# A nanobody against a Tenacibaculum DUF6984 protein

A binder at this site has to satisfy greasy and charged chemistry side by side. The target, a DUF6984 domain-containing protein from Tenacibaculum, presents phenylalanine, valine and leucine among acidic side chains, with lysine and arginine in nearby loops. The binder was a 123-residue nanobody, numbered sequentially rather than by an antibody scheme.

Target sequence: MIREIREEEKKLIAHIVKDEIEIPKFIRELKDGGMGSISFDLNKKSIRYESLFNAEFIDSDGLLVDIELTIDEQGNLFEFDFFKVDFNKLINYPKYENLTITKCNI

Starting nanobody: QVQLVETGGGLVQAGGSLRLSCVASGGKFTLFLVGWFRQAPGKERDFVAGIILPGGRTYYQDSVKGRFTISRDNAKNTVYLQMNSLKPEDTAVYYCKAKILLLDDSGERLTVWGRGTLVTVSS

Structure prediction before any mutation:
């Protein structure tokens, strides 16, 4: 459940936040059917405050995936969420260049 | 205990229209993703259309593009599937599925299925 952040996760988030927000070493995997969502709120003590980044990409099976990076009320990363439209697992984790950005408030 | 309830199914002639509703209720929650699926007799449950909330982005299986429209009413926690130009091959039990965030102290994420509503399209 709680684990170190993976390199591909860290690289993607680092491209998004560009040193403006600290990326924690540890995350909680969210039980979302393998869509790839993670939480930075390890003790479940923070409150989701604001969406900083929204984007979408097409997975290798041709299906739309929406992603969202949020912060808590203290400005720390809260969750990085993936929503695949058919509810199936994510096949390929995206790189930054694969994203069509719909909101970037960083 | 969040529940999804589908309504609006029924018998309709080919070329006709139906509007399905998926109503989410049972506590305090936010809907993140709602999808419509269908299962014809003897077949697996197949994706039909999905809507990503709050941004409202939609996606449709090719066989229904241009005929079906998914929409939402966030105030009523309801997602609709408008089905036009219905064909006999659209006959199935239609299910909605949602990913939700519980707005209690847990902050828990759940995936919930509705119980289904039968759509029969006669020739």
């Amino acid at each position: 459940m709680i684990r170190e952040i993976r390199e591909e996760e860290k690289k993607l988030i680092a491209h998004i936040v560009k040193d403006e927000i600290e990326i924690p070493k540890f995350i909680r995997e969210l039980k979302d059917g393998g869509m790839g969502s993670i939480s930075f709120d390890l003790n479940k003590k923070s409150i989701r405050y604001e969406s900083l980044f929204n984007a979408e990409f097409i997975d290798s099976d041709g299906l739309l995936v929406d992603i969202e990076l949020t912060i808590d009320e203290q400005g720390n990363l809260f969750e990085f969420d993936f929503f695949k439209v058919d509810f199936n697992k994510l096949i390929n984790y995206p790189k930054y260049e694969n994203l069509t950005i719909t909101k970037c408030n960083i | 205990q969040v529940q999804l309830v589908e309504t609006g199914g029924g018998l309709v002639q080919a070329g006709g229209s139906l509007r399905l509703s998926c109503v989410a209720s049972g506590g305090k929650f936010t809907l993140f993703l709602v999808g419509w699926f269908r299962q014809a007799p003897g077949k697996e449950r197949d994706f039909v259309a999905g809507i990503i909330l709050p941004g409202g982005r939609t996606y449709y299986q090719d066989s229904v593009k241009g005929r079906f429209t998914i929409s939402r009413d966030n105030a009523k926690n309801t997602v609709y599937l408008q089905m036009n130009s219905l064909k006999p091959e659209d006959t199935a039990v239609y299910y909605c599925k949602a990913k939700i965030l519980l707005l209690d102290d847990s902050g828990e994420r759940l995936t919930v299925w509705g119980r289904g509503t039968l759509v029969t399209v006669s020739s």

Every structure and effect on binding described here was computed, not measured. Each mutant was built from, and compared with, the best design so far.

## CDR3 and its neighbours

The first change, p.Ser106His, replaced a CDR3 serine that only grazed target Lys44. When it was introduced, the predicted complex was tighter. The histidine lay against target Lys44 and hydrogen-bonded to the backbone of target Lys44 and Ser46, probably because its longer polar side chain could bridge the gap. It was carried forward.

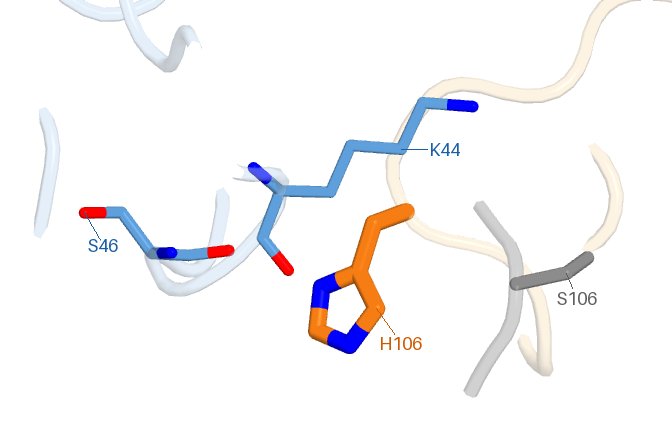
The p.Ser106His change near target Lys44 and Ser46, with the old binder laid onto the new pose (old side chain gray, new orange, target residues blue). These views use one predicted model apiece and draw its polar contacts as dashes; the text goes by what most predictions agree on, which may be fewer bonds.

In p.Phe32Trp/p.Gly50Arg/p.Arg109Leu, the outgoing phenylalanine had rested on target Phe83 and the glycine had skirted target Val85. The arginine had paired with target Glu79 and Asp81, close to the like charge of target Arg48. With these changes, binding was expected to be far poorer. No reliable pose emerged. Crowding or the loss of polar partners for the acids could have been responsible.

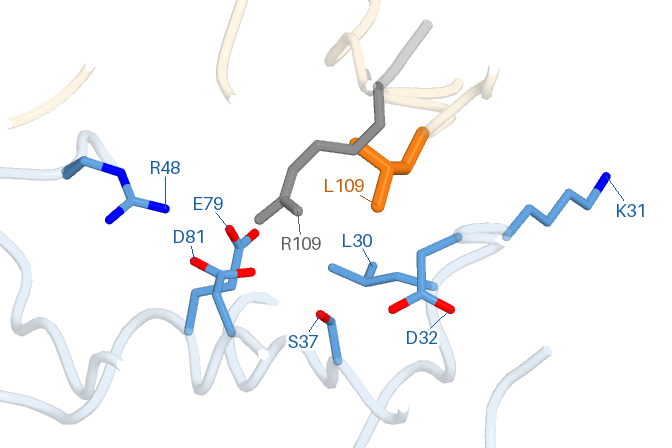
The p.Arg109Leu change, with target Arg48, Glu79 and Asp81.

## CDR1 and CDR2 over the strands

Next, p.Leu33Tyr/p.Arg57Ile/p.Leu101Asp replaced a leucine on target Val85 and Phe87, an arginine that met target Leu64 and paired with target Glu56, and a leucine brushing target Arg48. As far as predicted binding went, the combination was about neutral, and it was not kept. The pose shifted, and the tyrosine added target Phe83 and a hydrogen bond to the target Val85 backbone. The isoleucine made little contact and the aspartate none that lasted, so gains and losses may have cancelled.

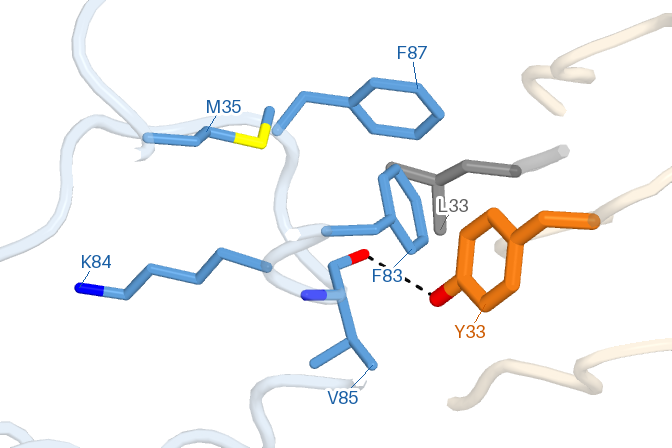
The p.Leu33Tyr change, with target Phe83, Val85 and Phe87.

The mutant p.Phe32Leu/p.Leu33Phe/p.Arg57Ile altered the CDR1 pair covering target Phe83, Val85 and Phe87, along with the partner of target Glu56. The computed call was strongly unfavorable, with no dependable pose. Since binder Ile57 had appeared in the neutral mutant, suspicion fell on the CDR1 swap, though neither half was tried alone.

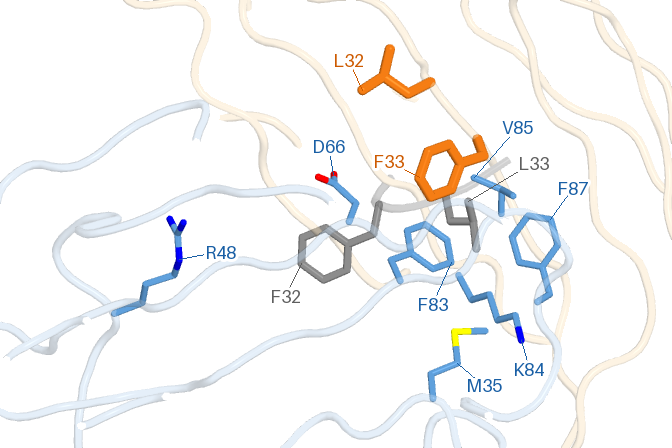
The p.Phe32Leu and p.Leu33Phe changes, with target Phe83, Val85 and Phe87.

The CDR2 change p.Leu53Phe replaced a leucine with no stable target contact. When it was introduced, the modelled complex was weaker. The phenylalanine found no partner either, so contacts did not explain the loss.

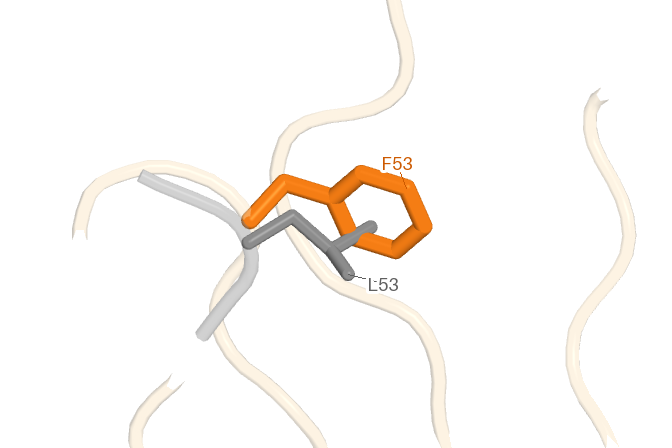
The p.Leu53Phe change, with no target residue close enough to draw.

## Along CDR3 and across to CDR2

At the base of CDR3, p.Ala98Met enlarged an alanine at the fringe of target Phe87. Binding was predicted to be poorer. The methionine came no closer to that ring, and binder Arg57 stopped packing against target Glu56. The bulk may have disturbed the nanobody itself, but the contacts gave no clear cause.

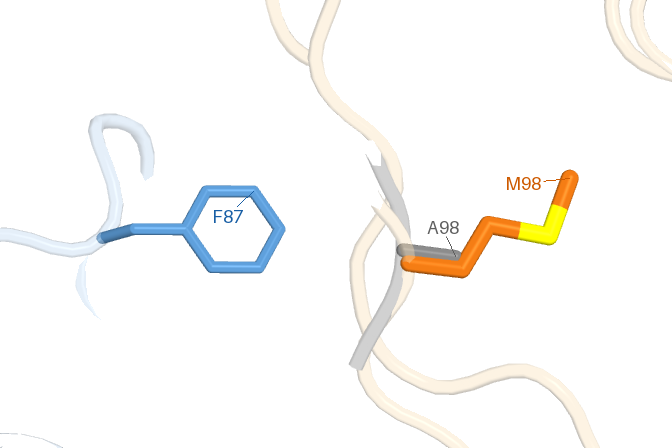
The p.Ala98Met change beside target Phe87.

In p.Phe29Val/p.Ile52Leu/p.Glu108Arg, only the old isoleucine had held steady contacts, with target Leu64, Asp66 and Val85. For predicted binding, the set was beneficial, and all three changes were carried forward. The leucine also reached target Phe83, the arginine hydrogen-bonded to the target Lys44 backbone, and the valine remained uninvolved. Binder Leu33 and Lys99 settled onto target Phe83 too. Fuller coverage of that ring and the new hydrogen bond were plausible reasons, but no change could be credited alone.

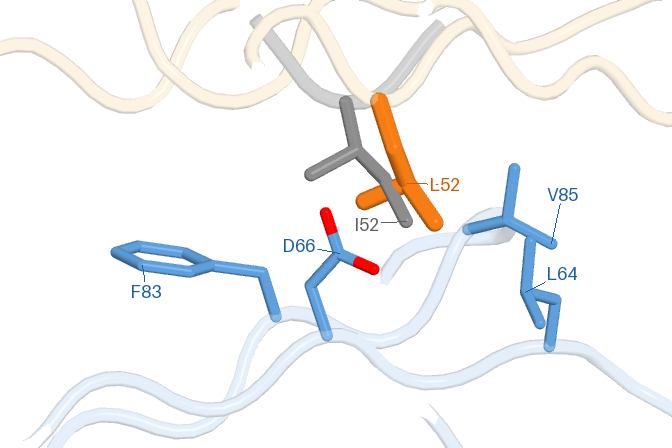
The p.Ile52Leu change, with target Leu64, Asp66, Phe83 and Val85.

The mutant p.Leu52Glu/p.Gly107Ala/p.Arg109Tyr replaced that leucine, a glycine whose backbone bonded to target Arg48, and the arginine paired with target Glu79 and Asp81. Its computed effect on binding was very unfavorable, and the model could not place the nanobody with confidence. A glutamate among hydrophobic groups and beside target Asp66 was one suspect; a stiffer loop and a bulky ring at the acids were others.

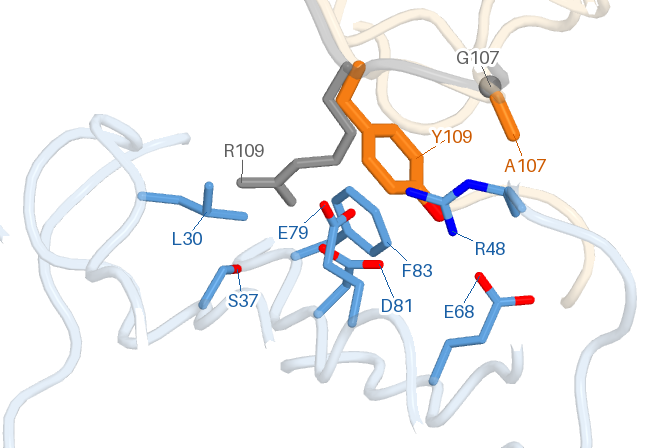
The p.Gly107Ala and p.Arg109Tyr changes laid onto the earlier design's pose, with target Arg48, Glu79 and Asp81.

With p.Lys97Gly, the binder gave up a side chain that lay against target Phe87. The predicted complex was much weaker. Glycine scarcely reached the ring, and new contacts to it from binder Thr111 and Trp113 did not compensate. The lysine's hydrocarbon stem had probably helped enclose the ring, and glycine may also have loosened the base of CDR3.

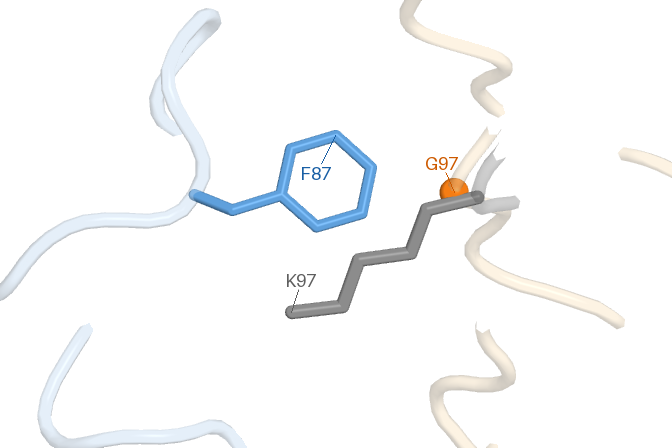
The p.Lys97Gly change beside target Phe87.

## Around target Val85 and Phe87

The change p.Gly50Trp put the largest side chain where glycine had just grazed target Val85. Binding was expected to be far poorer, and no credible pose was found. Together with the earlier mutant carrying arginine here, this suggested that target Val85 needed the space that glycine left open.

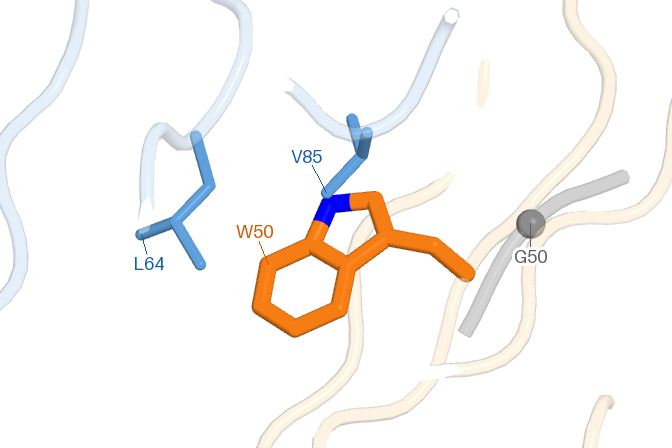
The p.Gly50Trp change, with target Leu64 and Val85.

In p.Leu33Tyr/p.Gly35Arg/p.Arg108Asn, the leucine had covered target Phe83, Val85 and Phe87, the glycine had bordered target Phe87, and the arginine had bonded to the target Lys44 backbone. For predicted binding, the combination was severely detrimental, leaving no trustworthy pose. Tyrosine had been accommodated in an earlier combination, so crowding of target Phe87 by binder Arg35 was a reasonable but unproven explanation.

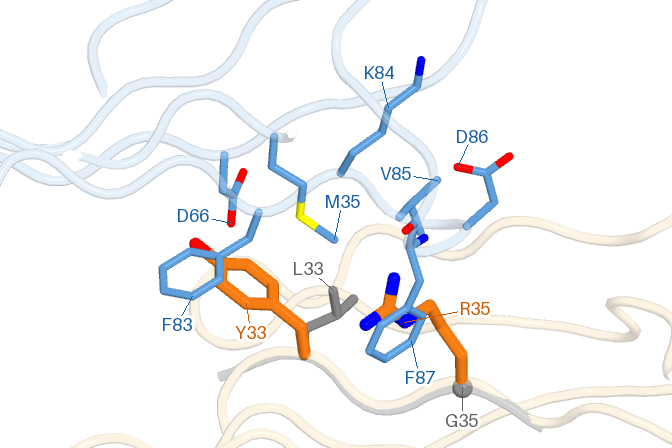
The p.Leu33Tyr and p.Gly35Arg changes laid onto the earlier design's pose, with target Phe83, Val85 and Phe87.

The change p.Tyr59Arg replaced a ring resting on target Leu63 and Val85. The computed verdict was unfavorable. Arginine touched the same residues, but a flexible, charged chain probably covered these nonpolar groups less well than a flat ring.

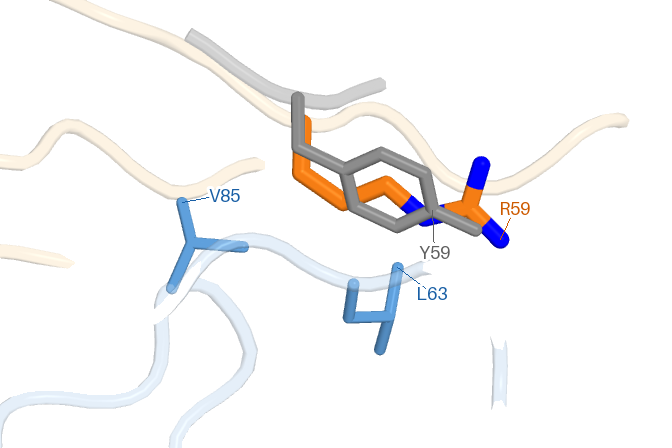
The p.Tyr59Arg change, with target Leu63 and Val85.

Back in CDR1, p.Leu33Gln exchanged the leucine on target Phe83, Val85 and Phe87 for a polar residue of similar size. The modelled complex was weaker. Glutamine kept both rings and bonded to the target Lys84 backbone, but lost target Val85, while binder Lys99 slipped off target Met35 and Phe87. The hydrogen bond apparently did not repay the lost hydrophobic packing.

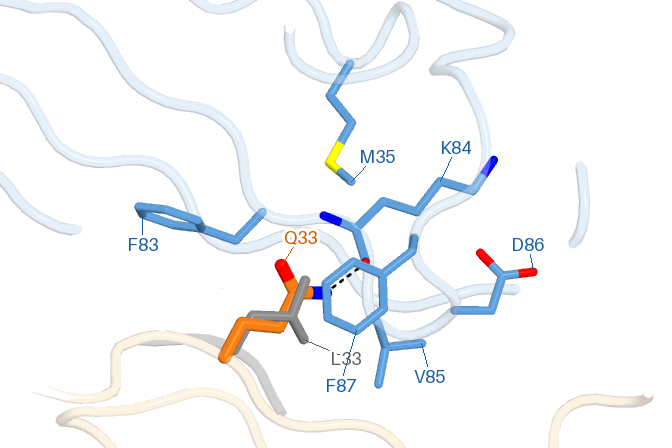
The p.Leu33Gln change, with target Phe83, Lys84, Val85 and Phe87.

The change p.Arg57Asn shortened the side chain that paired with target Glu56 and leaned on target Leu64. Binding was predicted to be comparable, and arginine was retained. Asparagine kept the leucine contact without the salt bridge. That ion pair was therefore probably worth little, as is common where water competes for charges.

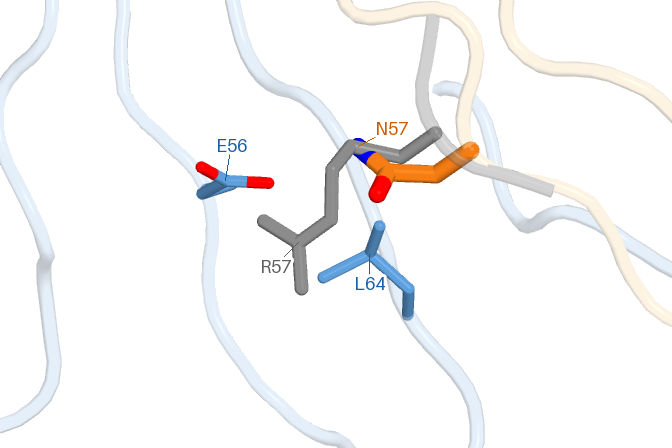
The p.Arg57Asn change, with target Glu56 and Leu64.

In p.Ile51Trp, the original isoleucine had made only glancing contact with target Val85. For predicted binding, the change was detrimental. Tryptophan engaged the target no further, while binder Lys99 left target Phe87 and paired with target Asp32. The effect was probably indirect, perhaps through strain in CDR2.

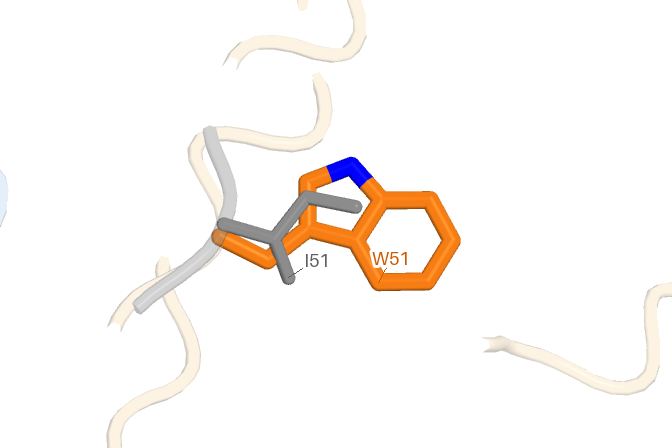
The p.Ile51Trp change, with no target residue close enough to draw.

## CDR3 at the acidic patch

The change p.Arg109Thr removed an arginine that formed salt bridges with target Glu79 and Asp81, bonded to target Ser37 and lay against target Phe83. The computed call was favorable, and the change was carried forward. Threonine hydrogen-bonded to both acids, and its backbone also bonded to target Glu79. Binder Lys99 gained a salt bridge with target Asp32, and binder Leu33 reached target Met35 and Lys84. A compact hydroxyl side chain may have satisfied the acids while giving the lysine room and easing repulsion from target Arg48.

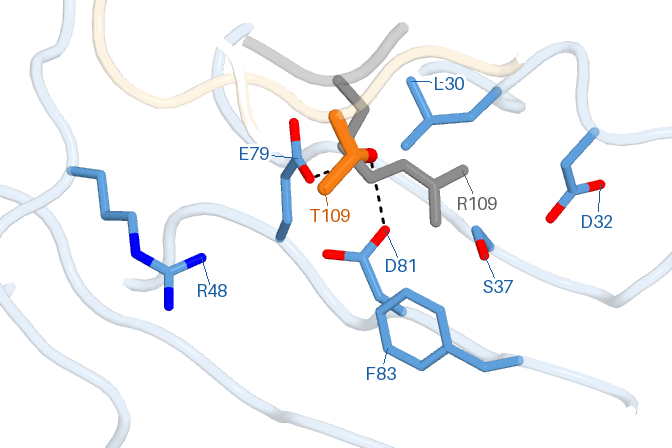
The p.Arg109Thr change, with target Asp32, Arg48, Glu79 and Asp81.

The change p.Lys99Trp replaced a lysine that now paired with target Asp32 and Asp81, bonded to target Ser37 and the target Phe82 backbone, and rested on target Phe83. When it was introduced, the predicted complex was much weaker. Tryptophan packed against target Lys31, Asp32 and Phe83 but kept none of those polar links, and binder Thr109 lost part of its hydrogen bonding. Bulk seemed a poor substitute for charge here.

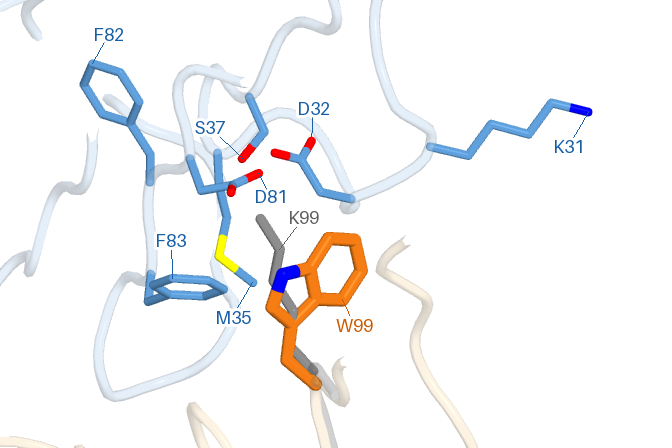
The p.Lys99Trp change, with target Lys31, Asp32, Asp81 and Phe83.

With p.Lys99Thr, the same lysine, linked to target Asp32, Ser37, Asp81 and Phe82, gave way to a small polar residue. Binding was again expected to be far poorer. Only the contact with target Phe83 survived. Since both a large and a small replacement fared badly, the lysine's reach and positive charge were probably what mattered.

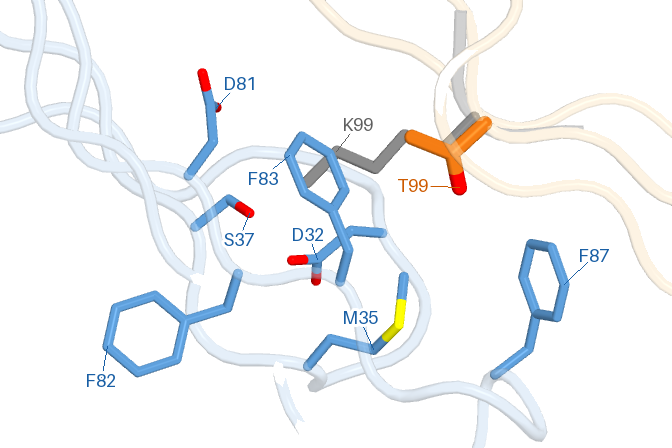
The p.Lys99Thr change, with target Asp32, Ser37, Asp81 and Phe83.

## The whole interface

The best design overall was p.Phe29Val/p.Ile52Leu/p.Ser106His/p.Glu108Arg/p.Arg109Thr. It had a confidently modelled interface and was predicted to bind far better than the starting nanobody.

Final nanobody: QVQLVETGGGLVQAGGSLRLSCVASGGKVTLFLVGWFRQAPGKERDFVAGILLPGGRTYYQDSVKGRFTISRDNAKNTVYLQMNSLKPEDTAVYYCKAKILLLDDHGRTLTVWGRGTLVTVSS

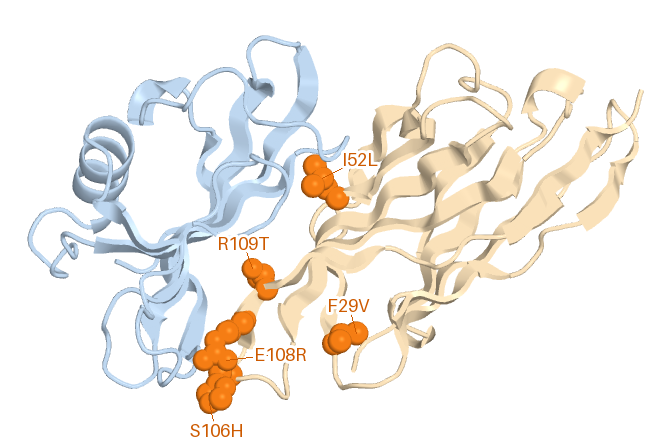
The final complex, with the target pale blue, the binder pale orange and side chains that differ from the start as orange spheres.

## What the target asks of a binder

The predictions favored close hydrophobic cover for target Leu63, Phe83, Val85 and Phe87. Binder Leu33, Tyr59 and the stem of Lys97 supplied it, with Phe32, Phe37 and Leu52 contributing contacts that were not tested singly. Binder Gly50, and possibly Gly35, appeared to leave necessary room.

At the acidic patch, the predictions favored a long cation at binder position 99, reaching target Asp32 and Asp81, and a small hydrogen-bonding threonine at 109. Binder His106 suited the backbone of the target loop around Ser46. Binder Arg108, which paired with target Asp41 in the final model, arrived only in combination, while the salt bridge from binder Arg57 looked dispensable.

The predictions argued against filling the space beside target Val85, putting glutamine or arginine in place of the hydrophobic cover, removing either CDR3 lysine, or enlarging binder residues 51, 53 and 98, which had little or no contact with the target.